The site on this target poses a mixed chemical problem. Part of it is basic, with arginine and lysine side chains that call for negative charge. Close by lie acidic side chains that call for the opposite, and between them are small greasy patches that offer a binder little to grip. A good binder has to serve all three at once. The target is RlmB, from an unclassified member of Candidatus Hydrogenedentes, an enzyme that methylates a guanosine in 23S ribosomal RNA. Nothing here was measured at the bench: the structures and the effects on binding are all model predictions.

Target sequence: MGPFPYARMKDLLGAASATPLYIVLDGIRDAHNFGAIIRSAAALGASAVIAGGAGQSPINGQAARTSAGAVNRIPIALEHTLADVLQKLRAHGVPCIAAVASAETPVWACDFLKPTAVLFGNEGRGIEPEIVALCDSTVSVPLDRPMDSLNVSAAAVAVLYEAWRQRSAASAKTQCIEK

The binder is a 94-residue minibinder that meets the target through two of its helices.

Starting binder sequence: SKKAIIKILEKLIALHELAINVLFKKQTIAEDKVYDYEDQVAALEASGGDNSKEIAKLEAKIAKLMVPVYRFSSFMNAHYSIIFRYRQAIKKLQ

Folding the sequences together gives this model.
């Protein structure tokens, strides 16, 4: 597999719709998790996946296969420094929400009808504390029973699906009014 | 007093944030030049001619510009780390 054509941050931010949704990844080490998140992001209407930080898996054959071809359907950026990513998102008016199991705000209480970036962390260490501190807020995917956190790809699906639900409901209202 | 110490820390944070903004602007200028050179490489690759020497010159320019791009990131990260420590200190005083 030749080198993957990663999107440049300037281009993906410049191509954004009125309400982009960005999935930001802090060091997703497992190519299977990376590919699964990309597949879900593409399927559920994310604008781009922005990956970086220590231990981040590149797009390789395993990530591509797991994504079921989604690596070719959604812009993917691979960035050296996540603090730079967050600064660029902020400069473009896109707040970033860190997905942290201990957060008090549940995902269903977030407003996804505006430009949003959601940050997910490494399978073991989670999101670096200094990176969480650069985010505008935090969110959790609450669990019904006490247990360890969800697998990161499962947590990403939960957030993506809630964002997609909110955006779909808003679009349905607009179409009903027009008709 | 605790309030006086907090005000000093908040002023220091503001100075670090100003430094980060300057570094961010400089990095953006360098990155835009890298993008321009990358676009020129892509155009030469698409042309079908033998442009290997010209592509090598552009790639050398890109490599030189990437050094300060990464250095700006490193400097900004040092400021972010200091800000993080100051915010932790403020929390302990409150």
């Amino acid at each position: 597999m030749g080198p993957f054509p990663y999107a440049r941050m300037k281009d993906l931010l410049g191509a954004a719709s009125a309400t982009p949704l960005y999935i930001v990844l802090d060091g997703i080490r497992d190519a299977h998790n990376f590919g699964a998140i990309i597949r879900s992001a593409a399927a559920l209407g994310a604008s781009a996946v922005i990956a970086g930080g220590a231990g981040q898996s590149p797009i390789n054959g395993q990530a591509a296969r797991t994504s079921a071809g989604a690596v070719n359907r959604i812009p993917i950026a691979l960035e050296h420094t996540l603090a730079d990513v967050l600064q660029k998102l902020r400069a473009h008016g896109v707040p970033c929400i860190a997905a942290v199991a201990s957060a008090e705000t549940p995902v269903w209480a977030c407003d996804f009808l505006k430009p949003t970036a959601v940050l997910f962390g490494n399978e073991g260490r989670g999101i670096e504390p200094e990176i969480v501190a650069l985010c505008d807020s935090t969110v959790s995917v609450p669990l019904d029973r006490p247990m360890d956190s969800l697998n990161v790809s499962a947590a990403a699906v939960a957030v993506l699906y809630e964002a997609w639900r909110q955006r779909s409901a808003a679009s349905a209202k607009t179409q009903c009014i027009e008709k | 007093s605790k309030k006086a110490i907090i005000k000093i820390l908040e002023k220091l944070i503001a100075l670090h944030e100003l430094a980060i903004n300057v570094l961010f602007k400089k990095q953006t200028i360098a990155e835009d030049k890298v993008y321009d050179y990358e676009d020129q490489v892509a155009a030469l690759e698409a042309s079908g001619g033998d442009n290997s020497k010209e592509i090598a010159k552009l790639e050398a320019k890109i490599a030189k510009l990437m050094v300060p791009v990464y250095r700006f990131s490193s400097f900004m990260n040092a400021h972010y780390s200091i800000i993080f420590r100051y915010r932790q200190a403020i929390k302990k005083l409150q």

In the starting model, helix 1 of the binder covered the basic side. Its Glu38 and Asp39 formed salt bridges with the target's Arg8, Asp32 with Lys10, and Glu31 with Lys88. Tyr35 lay against Arg8 and Lys10, and its backbone hydrogen-bonded to Arg8. Phe24 rested on Gln87, Lys88 and Ala91, while Gln27 hydrogen-bonded to Asp84. From helix 2, Ser73 hydrogen-bonded to Asp84 and Ser81 to Glu130. Tyr80 packed on Ala83 and Leu134 and hydrogen-bonded to Gln87, and Phe84 sat on Pro129, Glu130 and Ala133. This design was the first current lead.

### Trial 1: S73H/F84N

Variant S73H/F84N on the binder; predicted affinity was greatly decreased relative to the current lead, which stayed in place. Both positions are on helix 2. Ser73 had hydrogen-bonded to the target's Asp84, and Phe84 had covered Pro129, Glu130 and Ala133. The model could not place the variant with confidence, so its new contacts are unknown. One likely factor is that asparagine, small and polar, was a poor stand-in for a greasy ring on that surface.

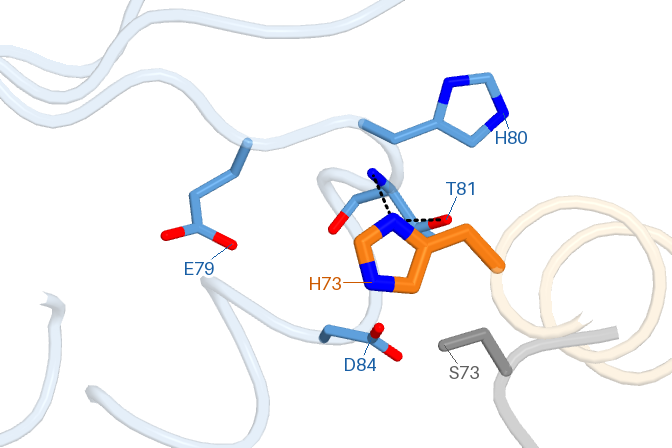
S73H on the binder, with the old side chain in gray, the new one in orange and target residues Glu79, His80, Thr81 and Asp84 in blue. Throughout, dashed lines are the polar contacts of just the one model drawn; the description keeps to bonds found in a majority of the models.

### Trial 2: E31D/D39S

E31D/D39S in the binder: likely a much poorer binder than the current lead, by prediction, so the lead was kept. On helix 1, Glu31 had paired with the target's Lys88, and Asp39 with Arg8. No reliable pose emerged for the variant. Serine carries no charge, so the loss of the Asp39 salt bridge probably contributed. Aspartate keeps the charge of Glu31 on a shorter side chain, and its share of the effect cannot be separated.

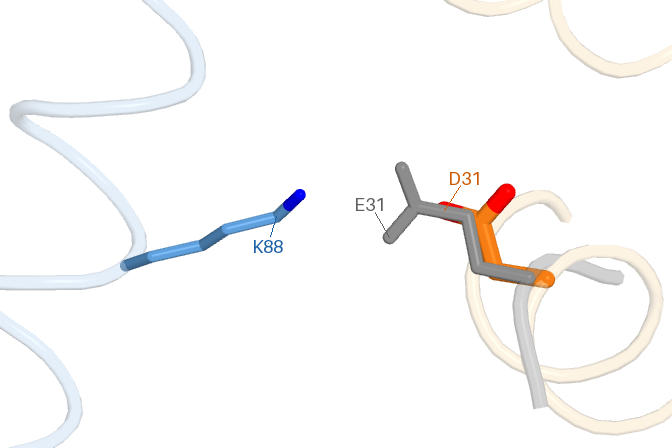
E31D laid onto the earlier design's pose, beside target residue Lys88.

### Trial 3: D39Y/F84Y

Change: D39Y/F84Y. Predicted effect on the binder's hold on the target: much looser, and the current lead did not change. Asp39 had formed a salt bridge with the target's Arg8, while Phe84, on the other helix, had packed on Pro129, Glu130 and Ala133. The variant's contacts could not be modelled reliably. Tyrosine has no negative charge to offer Arg8, which may explain part of the drop. What the added hydroxyl at position 84 did is not clear from this pair.

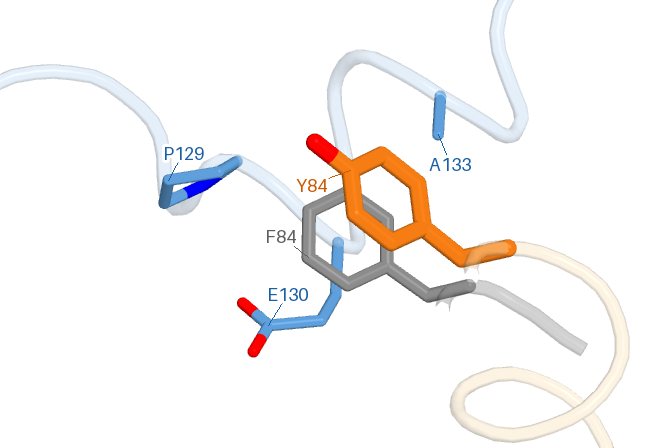
F84Y on the binder, near target residues Pro129, Glu130 and Ala133.

### Trial 4: Y35F/F84Y

Bearing the Y35F/F84Y substitutions, the binder was predicted to bind the target far less strongly than the current lead, which was retained. Tyr35 had lain across the target's Arg8 and Lys10. Its hydrogen bond to Arg8 came from the backbone, so removing the side-chain hydroxyl need not have broken it. Phe84 had packed on Pro129, Glu130 and Ala133. These are modest changes, one hydroxyl removed and one added, and with no dependable pose the contacts do not explain so large a fall.

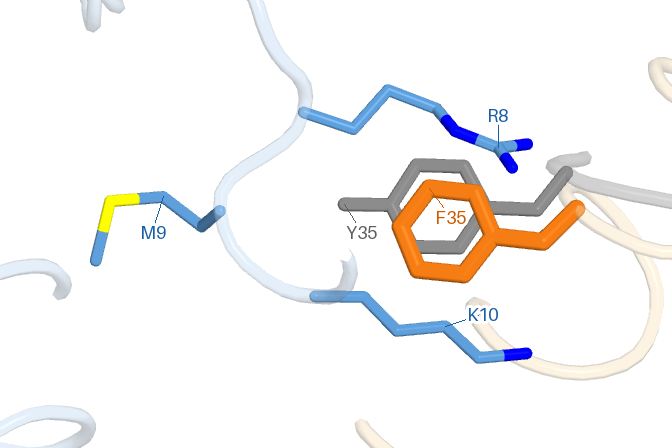
Y35F on the binder, near target residues Arg8, Met9 and Lys10.

### Trial 5: S73A/R87K

Upon S73A/R87K, the complex with the target was predicted to form less readily. The decline was plain rather than large, and the current lead stood. Ser73 had hydrogen-bonded to the target's Asp84; Arg87, also on helix 2, had only grazed Ala133. The new contacts were not resolved. Alanine's side chain cannot hydrogen-bond, so a lost link to Asp84 is a reasonable inference, though R87K may have played a part.

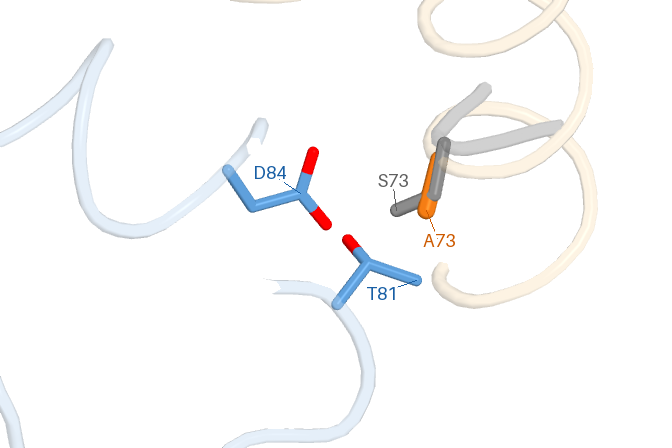
S73A on the binder, near target residues Thr81 and Asp84.

### Trial 6: N21D/S73D

Tried N21D/S73D; binding to the target dropped sharply, per model, and the current lead was unchanged. Asn21, on helix 1, had made only slight contact with the target's Gln87, while Ser73 had hydrogen-bonded to Asp84. The variant could not be placed with confidence. An aspartate at position 73 would bring negative charge toward the target's own aspartate, and repulsion between like charges is a probable contributor.

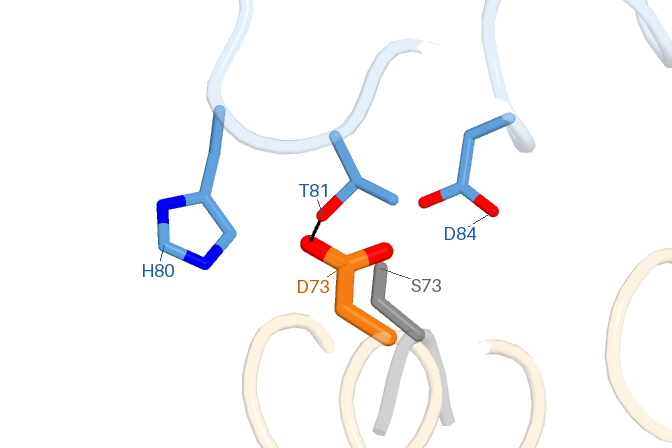
S73D on the binder, near target residues His80, Thr81 and Asp84.

### Trial 7: E38P/Y70W

Variant E38P/Y70W on the binder; predicted affinity was greatly decreased relative to the current lead, which was carried forward untouched. Glu38, on helix 1, had formed a salt bridge with the target's Arg8. Tyr70, on helix 2, had shown no lasting contact. The variant's pose was unreliable. Proline has no charge with which to replace the salt bridge, and that probably mattered, but the effect of Y70W was not tested separately.

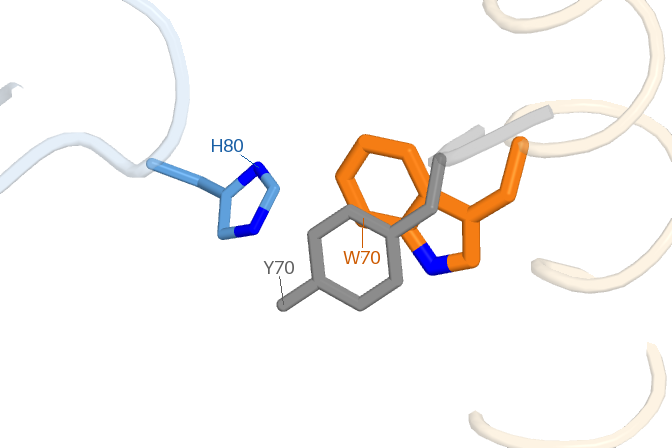
Y70W laid onto the earlier design's pose, beside target residue His80.

### Trial 8: A4S/Y80R

A4S/Y80R in the binder: likely a much better binder than the current lead, by prediction, and it became the new lead. Position 4, on helix 1, had no lasting contact before or after. On helix 2, Tyr80 had packed on the target's Ala83 and Leu134 and hydrogen-bonded to Gln87. Arg80 gave up Leu134 but kept Ala83 and the Gln87 hydrogen bond, and it added a salt bridge with Asp84. Ser73 now also packed on Thr81. The positive charge meeting Asp84 is the likeliest reason for the gain, although the two substitutions were never separated.

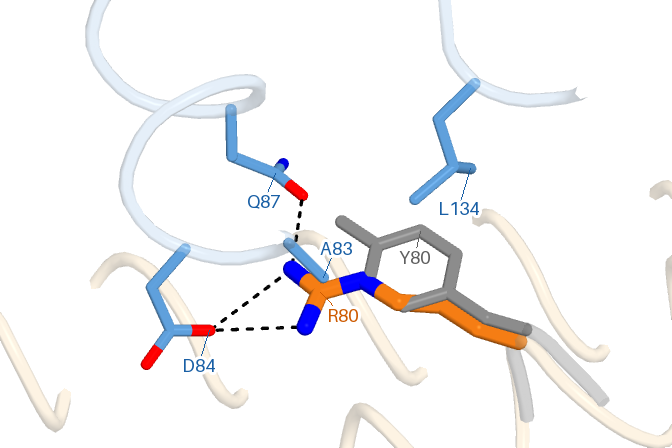
Y80R on the binder, near target residues Ala83, Asp84, Gln87 and Leu134.

### Trial 9: Y35N/S73Y

Change: Y35N/S73Y. Predicted effect on the binder's hold on the target: much looser, so the lead from trial 8 remained. Tyr35 had packed on the target's Arg8 and Lys10, with its backbone hydrogen-bonded to Arg8. Ser73 had touched Thr81 and hydrogen-bonded to Asp84. No trustworthy pose was found. Tyrosine is far bulkier than serine, and crowding at position 73 is one plausible cause; the loss of the ring at position 35 is another that this pair cannot rule out.

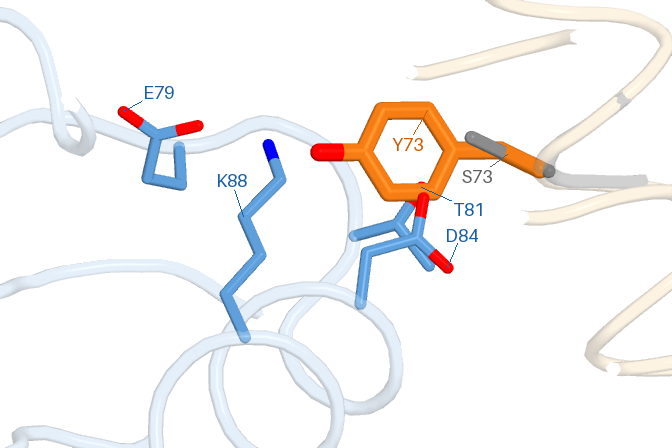
S73Y laid onto the earlier design's pose, near target residues Glu79, Thr81, Asp84 and Lys88.

### Trial 10: A19P/I83V

Bearing the A19P/I83V substitutions, the binder was predicted to bind the target more strongly, by a plain margin, and it became the current lead. Residue 19 is on helix 1 and residue 83 on helix 2. Neither had a lasting contact with the target before or after, and nothing else at the interface was seen to shift. The contacts therefore do not explain the gain, and neither substitution can be given the credit.

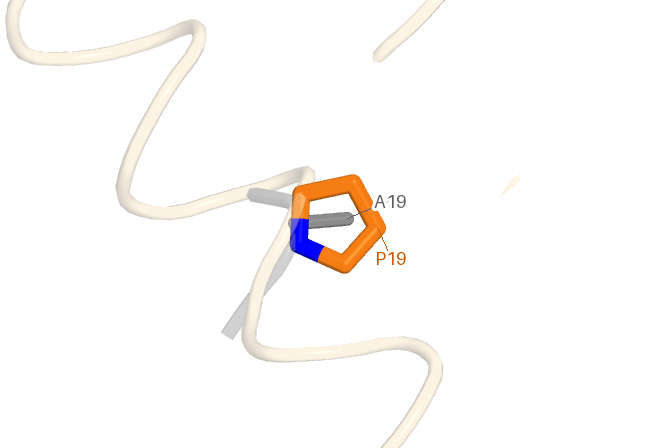
A19P on the binder, with no target residue close enough to be drawn.

### Trial 11: I20Q/F84L

Upon I20Q/F84L, the complex with the target was predicted to form much less readily, and the lead from trial 10 was kept. Residue 20, on helix 1, brushed the target's Gln87 both before and after. Phe84 had packed on Pro129, Glu130 and Ala133, but Leu84 kept only Glu130, and the nearby hydrogen bond from the binder's Ser81 to Glu130 disappeared. Leucine is greasy but smaller than phenylalanine and not flat, which probably left this patch less well covered.

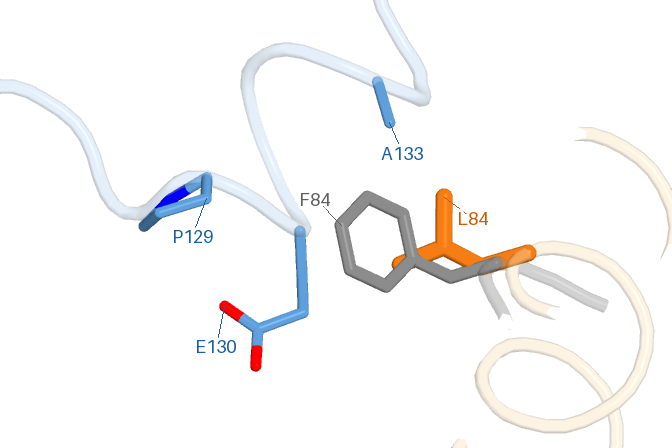
F84L on the binder, near target residues Pro129, Glu130 and Ala133.

### Trial 12: F24N/Y35D

Tried F24N/Y35D; binding to the target dropped sharply, per model, and the current lead held. Both residues are on helix 1. Phe24 had packed on the target's Gln87, Lys88 and Ala91, and Tyr35 on Arg8 and Lys10. The variant's contacts stayed unresolved. Aspartate brings a charge that should suit Arg8 and Lys10, yet the pair still fell. Both substitutions removed an aromatic ring, and that lost surface is the likelier reason.

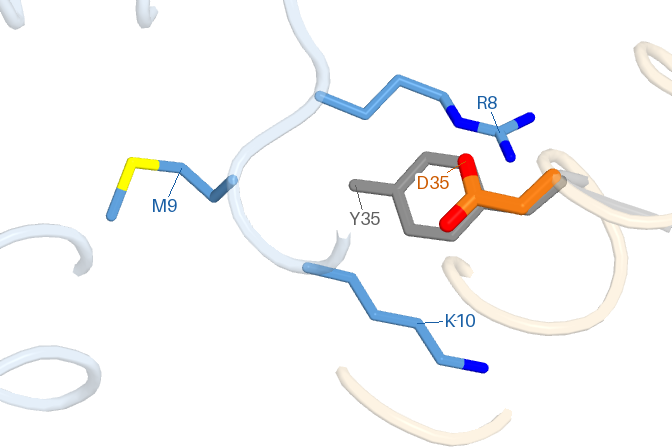
Y35D laid onto the earlier design's pose, near target residues Arg8, Met9 and Lys10.

### Trial 13: Y35R/S73N

Variant Y35R/S73N on the binder; predicted affinity was greatly decreased relative to the current lead, which stayed as it was. Tyr35 had packed on the target's Arg8 and Lys10, and Ser73 had touched Thr81 and hydrogen-bonded to Asp84. The model gave no dependable placement. An arginine at position 35 would face two positively charged residues, so repulsion probably contributed. Asparagine can still hydrogen-bond but is larger than serine, and its own effect is unknown.

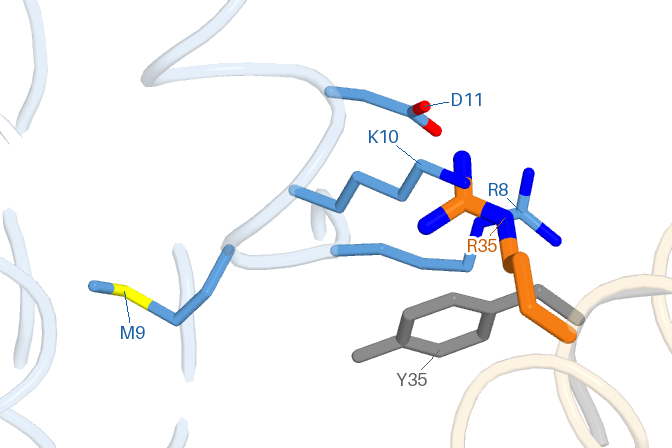
Y35R laid onto the earlier design's pose, near target residues Arg8, Met9, Lys10 and Asp11.

### Trial 14: Y35V/D39S

Y35V/D39S in the binder: likely a much poorer binder than the current lead, by prediction, so the lead was not replaced. Val35 still packed on the target's Arg8 but lost Lys10, and the backbone hydrogen bond to Arg8 was gone. Ser39 only skimmed Arg8, where Asp39 had formed a salt bridge. Asp32 gained some packing on Lys10, evidently too little to compensate. The weakened grip on Arg8, through lost charge and lost contact, is the probable cause.

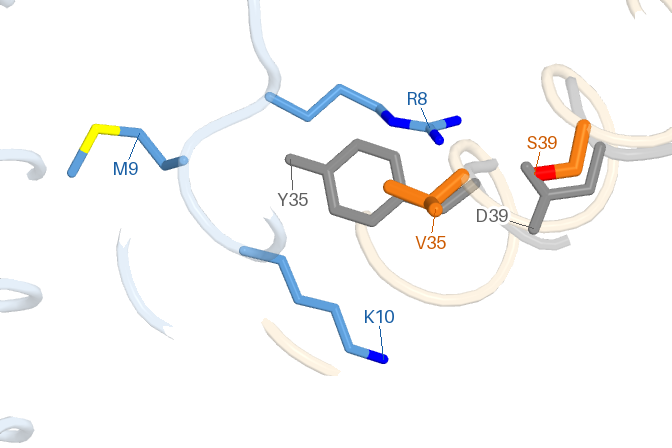
Y35V and D39S on the binder, near target residues Arg8, Met9 and Lys10.

### Trial 15: F24L/E38S

Change: F24L/E38S. Predicted effect on the binder's hold on the target: much looser, and the current lead was unchanged. Leu24 kept its packing on the target's Gln87 and Lys88 but lost Ala91. Ser38 made only passing contact with Arg8, where Glu38 had formed a salt bridge. The lost charge pair probably cost the most, though the smaller side chain at position 24 may have added to it.

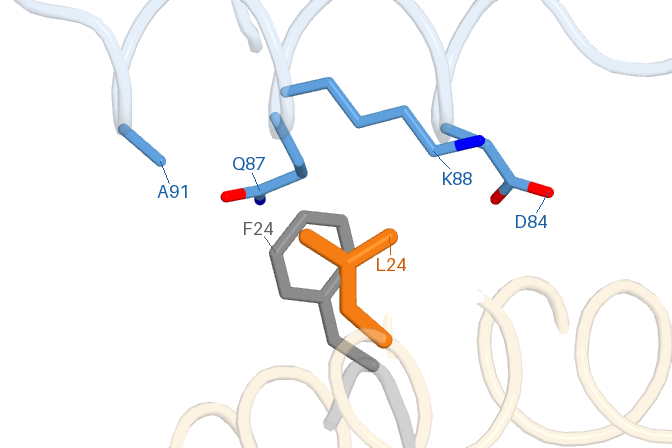
F24L on the binder, near target residues Asp84, Gln87, Lys88 and Ala91.

### The final design

The best design overall was the lead from trial 10, which carries A4S, Y80R, A19P and I83V. It was predicted to bind far better than the starting design. Its modelled interface kept the starting contacts apart from those remade at position 80, and also showed Tyr70 packing on the target's His80.

Final binder sequence: SKKSIIKILEKLIALHELPINVLFKKQTIAEDKVYDYEDQVAALEASGGDNSKEIAKLEAKIAKLMVPVYRFSSFMNAHRSIVFRYRQAIKKLQ

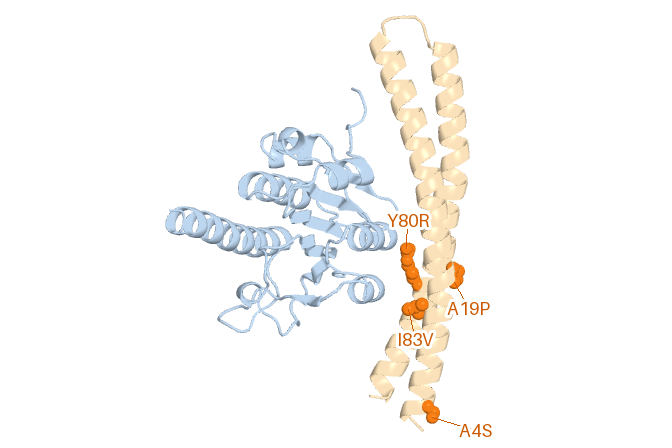
The whole final complex, with the target in pale blue, the binder in pale orange and the side chains that differ from the start as orange spheres.

### What this target wants from a binder

The predictions favor acidic side chains on helix 1 facing the target's basic patch. Glu38 and Asp39 meet Arg8, and every variant that removed either charge was predicted to be much weaker. Asp32 on Lys10 and Glu31 on Lys88 fit the same pattern, but Asp32 was never changed and Glu31 only alongside Asp39.

They also favor aromatic rings at positions 24, 35 and 84. Phe24 covers Gln87, Lys88 and Ala91; Tyr35 lies on Arg8 and Lys10; Phe84 covers Pro129, Glu130 and Ala133. Smaller or polar replacements fared badly at all three. At position 35, neither a negative nor a positive charge made up for the ring. Exchanging phenylalanine and tyrosine at positions 35 and 84 also went with large losses, but only in combinations, so the role of the hydroxyl remains open.

Near the target's Asp84, the predictions favor a small serine at position 73 and a positive charge at position 80. Alanine, aspartate, asparagine, histidine and tyrosine at position 73 all came with weaker predicted binding, each beside a second substitution. Arginine at position 80 came with a large predicted gain, shared with A4S.

What to avoid, then, is stripping negative charge from the side facing Arg8, adding it next to Asp84, or trimming the rings that cover the greasy patches. The gain from A19P/I83V is a reminder that residues away from the interface can matter too, for reasons the contacts do not show.